The target is an RRM domain-containing protein from Protostomia.

Target sequence: MILFLLGQSLGYGFVNYVRQEDALKAVSTLNGLRLQNKTIKVSFARPSSESIKGANLYVSGLPKSMSQPELENLFRPYGQIITSRILSDNITG

Starting nanobody, numbered sequentially: EVQLVESGGGLVQAGGSLRLSCVASGITSGVNYMAWYRQPPGNERDWVATIINDRIFYADSVKGRFTVSRDNAKNTLYLQMNSLEPEDTATYYCWDILSLIWGQGTLVTVSS

The two are predicted to dock like this:
């Protein structure tokens, strides 16, 4: 099967947790982690979303080779994840 | 180039124990950013445990029975599995977070 490179990862993504305390644990553990010559940054995303009881994290500095499942694997230990995604290579970076 | 080789799998009776090893080569930062996953027969790969520096996290299904440890002098990550149950039957994989490399897996079979 031929895989087309329709939008490569921009090295940015989001991870939304059920519980805010789990998101805080992820920030304290992963922010500043060096990953394939890059330093990842993990912070709370804006704007706040009171309709979601957990916290949405913005993640940057991810290796461009990292897939969404690998992003989820990295963030899996800290709590239950509602959603995760990696931004594709387009002008949204 | 990072390579990971798991070992220590085998057949064990329910209630028994096994210790898995994951030897990393080509790694320069030690085994400080690693995880264990398992794939039960006919199922998707499922998270078991993760070590990030001095913090270790466990899936609820294994908490209290499995213990992760490491020996950075040997670039080896361990998974001590106690009180094994048939539901623990799976191929166990280690994953290096920094390089995104997986090992080949080691089969654990727990019989009743």
């Amino acid at each position: 099967m031929i895989l087309f490179l329709l939008g490569q990862s921009l090295g940015y993504g989001f991870v939304n947790y059920v519980r805010q305390e789990d998101a805080l644990k992820a920030v304290s553990t992963l922010n500043g982690l060096r990953l394939q010559n890059k330093t990842i940054k993990v912070s709370f995303a804006r704007p706040s979303s009171e309709s979601i009881k957990g916290a949405n994290l913005y993640v940057s500095g991810l290796p461009k080779s990292m897939s969404q499942p690998e992003l989820e694997n990295l963030f899996r230990p800290y709590g239950q994840i509602i959603t995760s995604r990696i931004l594709s290579d387009n002008i949204t970076g | 180039e990072v390579q990971l080789v798991e070992s220590g799998g085998g057949l064990v009776q329910a209630g028994g124990s096994l210790r898995l090893s994951c030897v990393a080569s080509g790694i320069t930062s030690g085994v400080n950013y690693m995880a264990w996953y398992r794939q039960p027969p006919g199922n998707e790969r499922d998270w078991v445990a993760t070590i990030i520096n001095d913090r270790i996290f466990y899936a609820d299904s294994v908490k209290g029975r499995f213990t992760v440890s490491r020996d950075n002098a040997k670039n080896t990550l361990y998974l001590q599995m106690n009180s094994l149950e048939p539901e623990d039957t799976a191929t166990y994989y280690c994953w290096d977070i920094l390089s995104l490399i997986w090992g080949q897996g080691t089969l654990v079979t727990v019989s009743s």

Every structure and effect described here comes from computational prediction, not from measurement.

## Variant 1: L98M/L100K

L98M/L100K replaces two CDR3 leucines, whose contacts are unknown because the starting nanobody cannot be placed reliably on the target. The pair is predicted to impair binding. The placement stays uncertain, leaving no structural explanation, and neither mutation is kept.

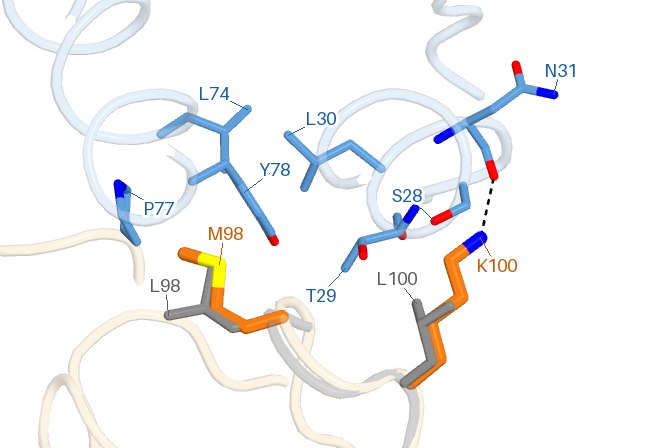
L98M/L100K near target T29, L74, P77 and Y78, with the old binder laid onto the new pose, old side chains gray, new ones orange and target residues blue. In every panel, a dashed line is a polar contact in that particular model; the text follows the consensus of the predictions, so the two can differ.

## Variant 2: T50L

T50L exchanges a small polar CDR2 residue, also without established contacts, for a larger hydrophobic one. Predicted affinity is lower. The complex remains too uncertain to show why, and T50 stays.

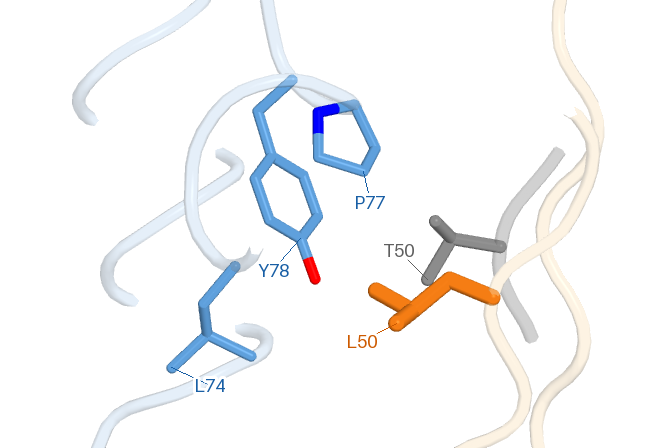
T50L with target L74, P77 and Y78.

## Variant 3: Y33V

Y33V shortens a CDR1 aromatic residue that has no known partner. The variant is a better predicted binder and becomes the working design. The nanobody now has a defined position, with its V33 against target L33. A compact side chain probably allows an approach that the tyrosine ring obstructs.

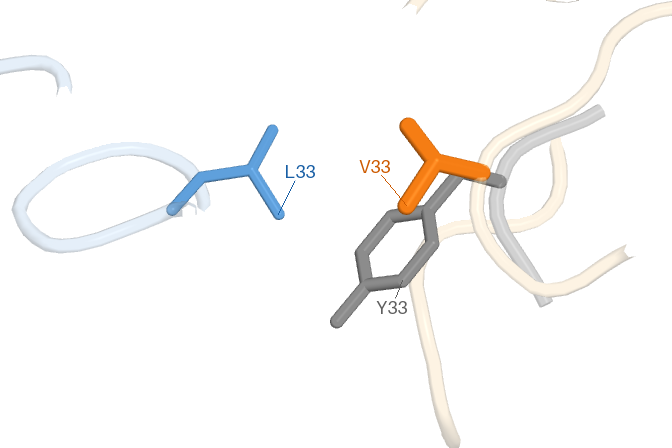
Y33V with target L33.

## Variant 4: R55K

R55K alters a CDR2 arginine that hydrogen-bonds to target S28 and T29 and rests against the latter. Predicted binding is essentially unchanged, and R55 is retained. Lysine only grazes these two helix residues, so a long, positively charged side chain may matter more than the exact hydrogen bonds.

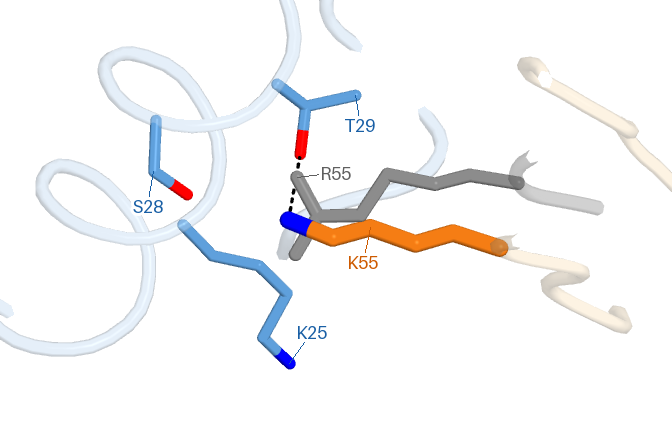
R55K with target K25, S28 and T29.

## Variant 5: V33T/I52V

V33T/I52V adds a hydroxyl where the binder meets target L33 and trims a CDR2 residue lying against target T29. Together the mutations are expected to help, and both enter the working design. Each new residue keeps the same partner, while binder W95 loses a contact with target E70. These contacts do not explain the gain, and neither mutation can be credited separately.

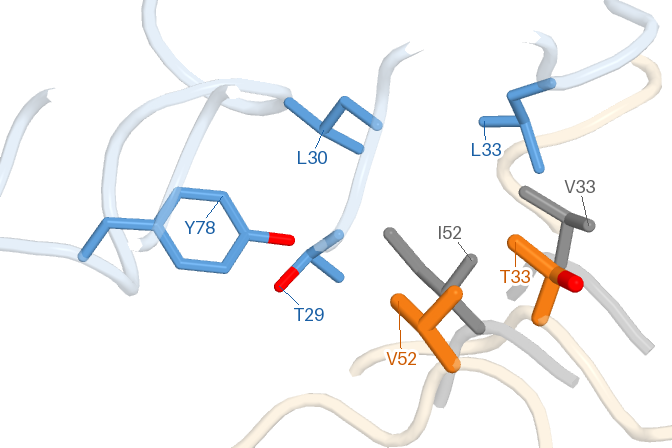
V33T/I52V with target T29, L30, L33 and Y78.

## Variant 6: R55T

R55T puts a short, neutral residue in place of the arginine bonded to target S28 and T29. Predicted affinity is much lower, and the binder no longer has a reliable placement. Since lysine is tolerated, threonine probably lacks the necessary reach, charge or both.

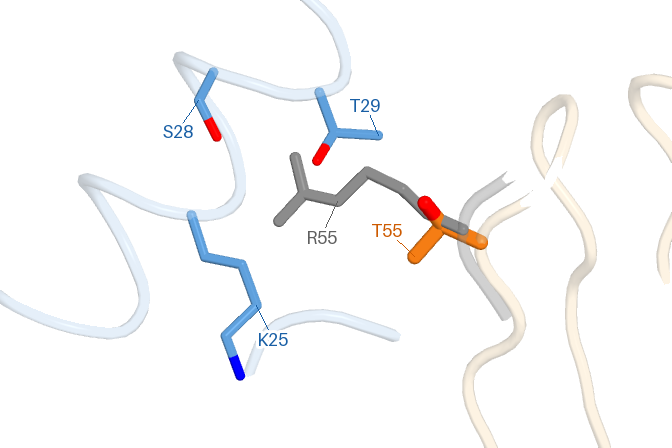
R55T with target K25, S28 and T29.

## Variant 7: W95N/S99H

W95N/S99H changes two CDR3 residues: W95 lies against target N73 and L74, and S99 makes a backbone hydrogen bond with target Q36. The combination is expected to hurt substantially. The binding geometry becomes uncertain. Losing the broad tryptophan ring is a plausible cause, although the histidine may contribute.

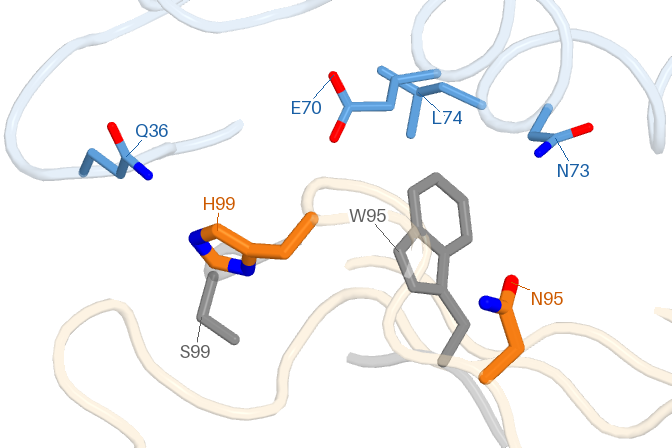
W95N/S99H with target Q36, E70, N73 and L74.

## Variant 8: T33I

T33I enlarges the CDR1 residue touching target L33 and removes its hydroxyl. This is a far poorer predicted binder, with no well-defined complex. Valine and threonine both fit here, which suggests that the problem is isoleucine's extra bulk rather than its hydrophobicity.

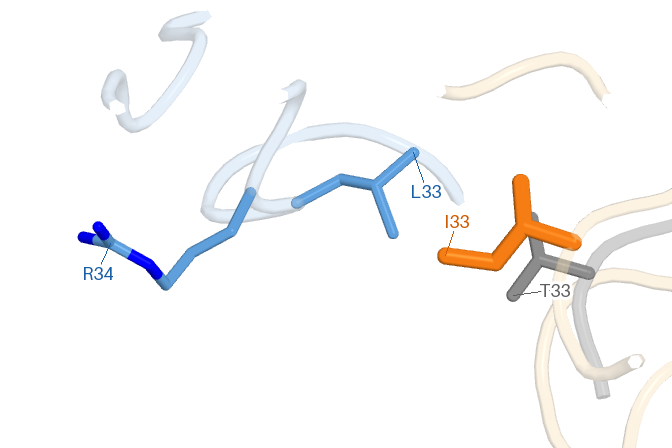
T33I with target L33 and R34.

## Variant 9: L100G

L100G removes the CDR3 side chain that contacts M66 in a target loop. The mutation is predicted to impair binding severely, and the binder's position becomes unclear. Glycine offers the methionine no hydrophobic side chain and may also make CDR3 too flexible.

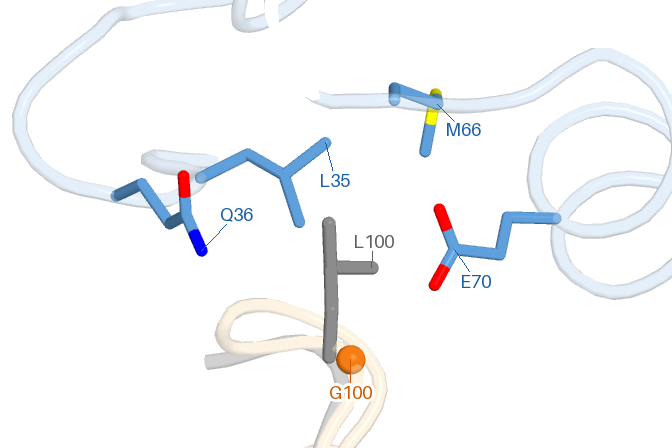
L100G with target L35, Q36, M66 and E70, the variant laid onto the earlier design's pose.

## Variant 10: V52E

V52E introduces a negative charge where CDR2 rests on target T29. Predicted affinity falls sharply, and no dependable arrangement emerges. This site accommodates both isoleucine and valine, so the likely cost is partial burial of a carboxylate on a largely nonpolar surface.

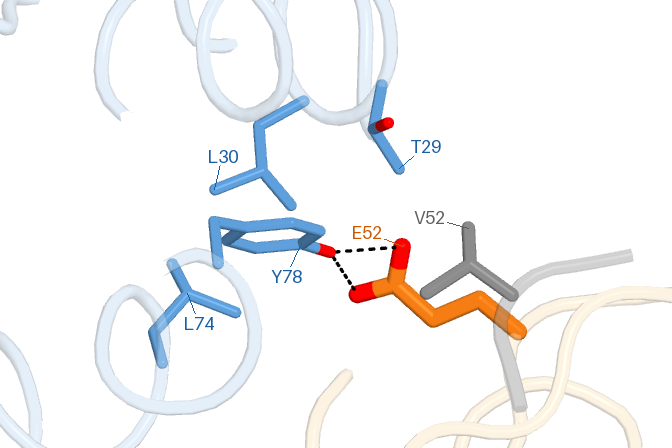
V52E with target T29, L30, L74 and Y78.

## Variant 11: T50R

T50R places a long, charged side chain at the CDR2 position touching target P77. It is expected to hurt considerably, and the complex is poorly defined. Leucine also fares worse than threonine in the starting design, so space here is probably limited.

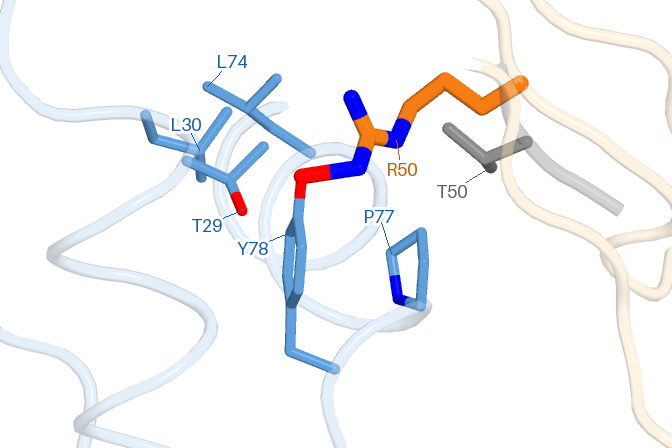
T50R with target T29, L30, L74, P77 and Y78.

## Variant 12: F57T

F57T removes a CDR2 ring that contacts target K25, T29, P77 and Y78. The result is a much poorer predicted binder that cannot be placed reliably. Phenylalanine spans two target helices, and threonine is presumably too small to do the same.

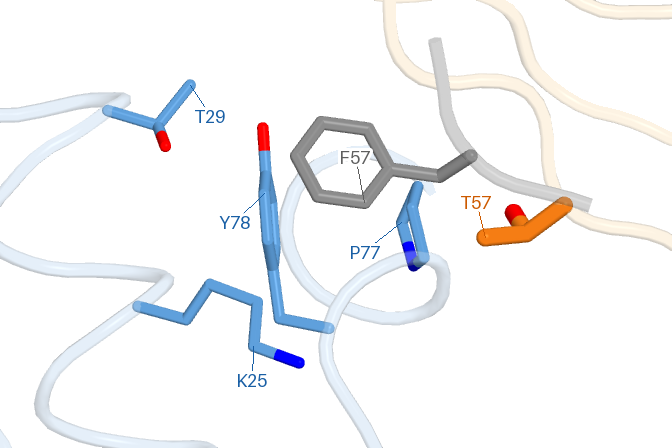
F57T with target K25, T29, P77 and Y78.

## Variant 13: F57Y

F57Y adds a hydroxyl to the same ring between target K25, T29, P77 and Y78. Predicted affinity is lower, though the drop is smaller than with threonine. The placement is again uncertain. The ring may preserve some of the fit, while the hydroxyl could be crowded or lack a polar partner.

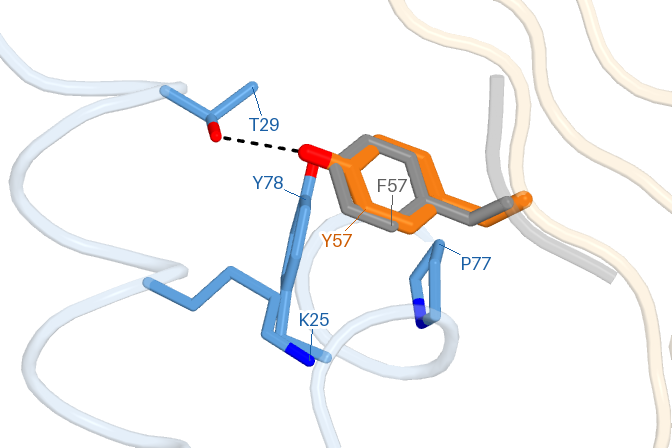
F57Y with target K25, T29, P77 and Y78.

## Variant 14: T33L/L100Y

T33L/L100Y enlarges the binder residues touching target L33 and M66, respectively. The pair is predicted to impair binding greatly and leaves the interface unresolved. Crowding at binder position 33 would agree with the isoleucine result, but the effect of L100Y cannot be separated.

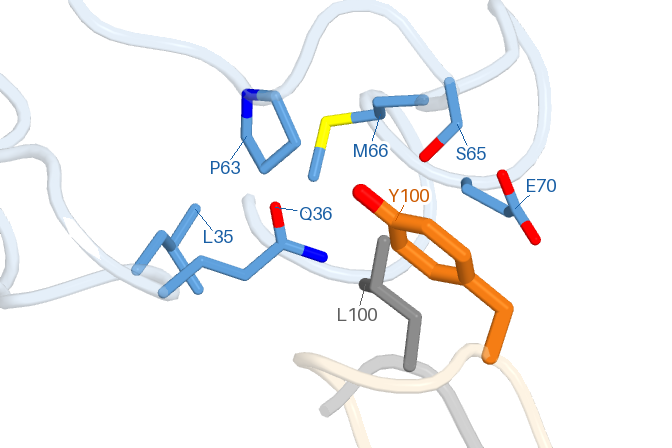
L100Y with target L35, Q36, P63, S65, M66 and E70.

## Variant 15: I97L

I97L moves the branch point of a CDR3 side chain that lightly brushes target L35 and L74. The variant is a poorer predicted binder, so I97 stays. L97 sits more fully against target L74, and binder L98 gains a contact with target L35. These added contacts do not account for the decline.

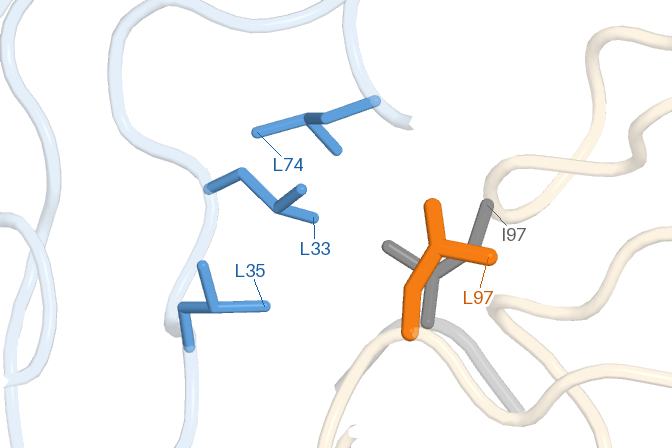
I97L with target L33, L35 and L74.

## Variant 16: L98S

L98S puts a small polar residue in place of a CDR3 leucine that touches target L33 and shares a main-chain hydrogen bond with target Q36. It is predicted to improve binding markedly and joins the working design. S98 keeps the hydrogen bond but gives up the contact with target L33, while binder L100 now reaches target L35. The smaller side chain may let CDR3 settle more favorably along the target.

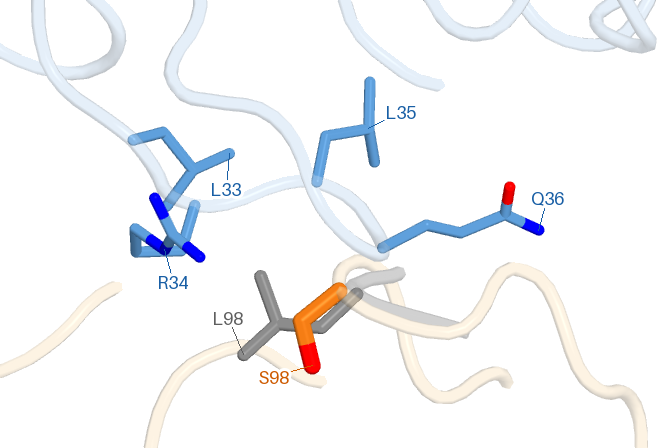
L98S with target L33, R34, L35 and Q36.

## Variant 17: R55Q/W95K

R55Q/W95K replaces the arginine bonded to target S28 and T29 and the tryptophan against target N73 and L74. Predicted affinity is far lower, the placement becomes unreliable, and neither mutation is kept. Loss of the charge at binder position 55, the ring at 95 or both could be responsible.

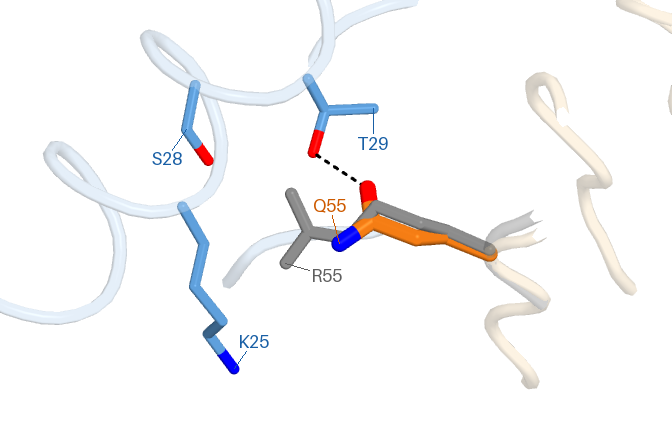
R55Q with target K25, S28 and T29.

## The resulting design

The best design is variant 16, which carries Y33T/I52V/L98S relative to the start. It is a far better predicted binder than the starting nanobody, and its modelled interface is well defined.

Final sequence: EVQLVESGGGLVQAGGSLRLSCVASGITSGVNTMAWYRQPPGNERDWVATIVNDRIFYADSVKGRFTVSRDNAKNTLYLQMNSLEPEDTATYYCWDISSLIWGQGTLVTVSS

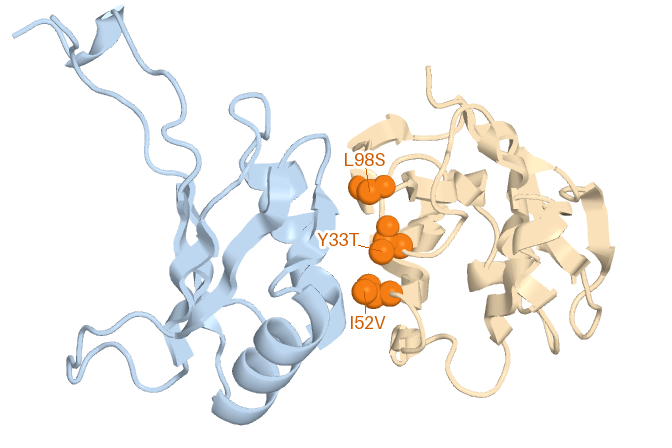
The whole final complex, with the target pale blue, the binder pale orange and side chains that differ from the start as orange spheres.

## What the target wants

Against the target's helices, the predictions favor phenylalanine at binder position 57, covering K25, T29, P77 and Y78, and a small residue such as threonine at 50, beside P77. Position 52 suits a branched nonpolar side chain against target T29, and 55 a long, positive one near target S28 and T29. Binder W95 covers target N73 and L74, though it is only ever replaced alongside another mutation. Framework Y37 hydrogen-bonds to target N73 and framework W47 lies against target R76 and P77, but neither is varied.

Along the target's L33–Q36 segment, the predictions favor compact residues: threonine or valine at binder position 33 and serine at 98. The backbone of binder S98 and S99 hydrogen-bonds to target Q36, while binder L100 supplies a hydrophobic side chain to target L35, Q36 and M66.

The predictions disfavor added bulk at binder positions 33 and 50, a negative charge at 52, a short neutral residue at 55, threonine or tyrosine at 57, leucine at 97 and glycine at 100.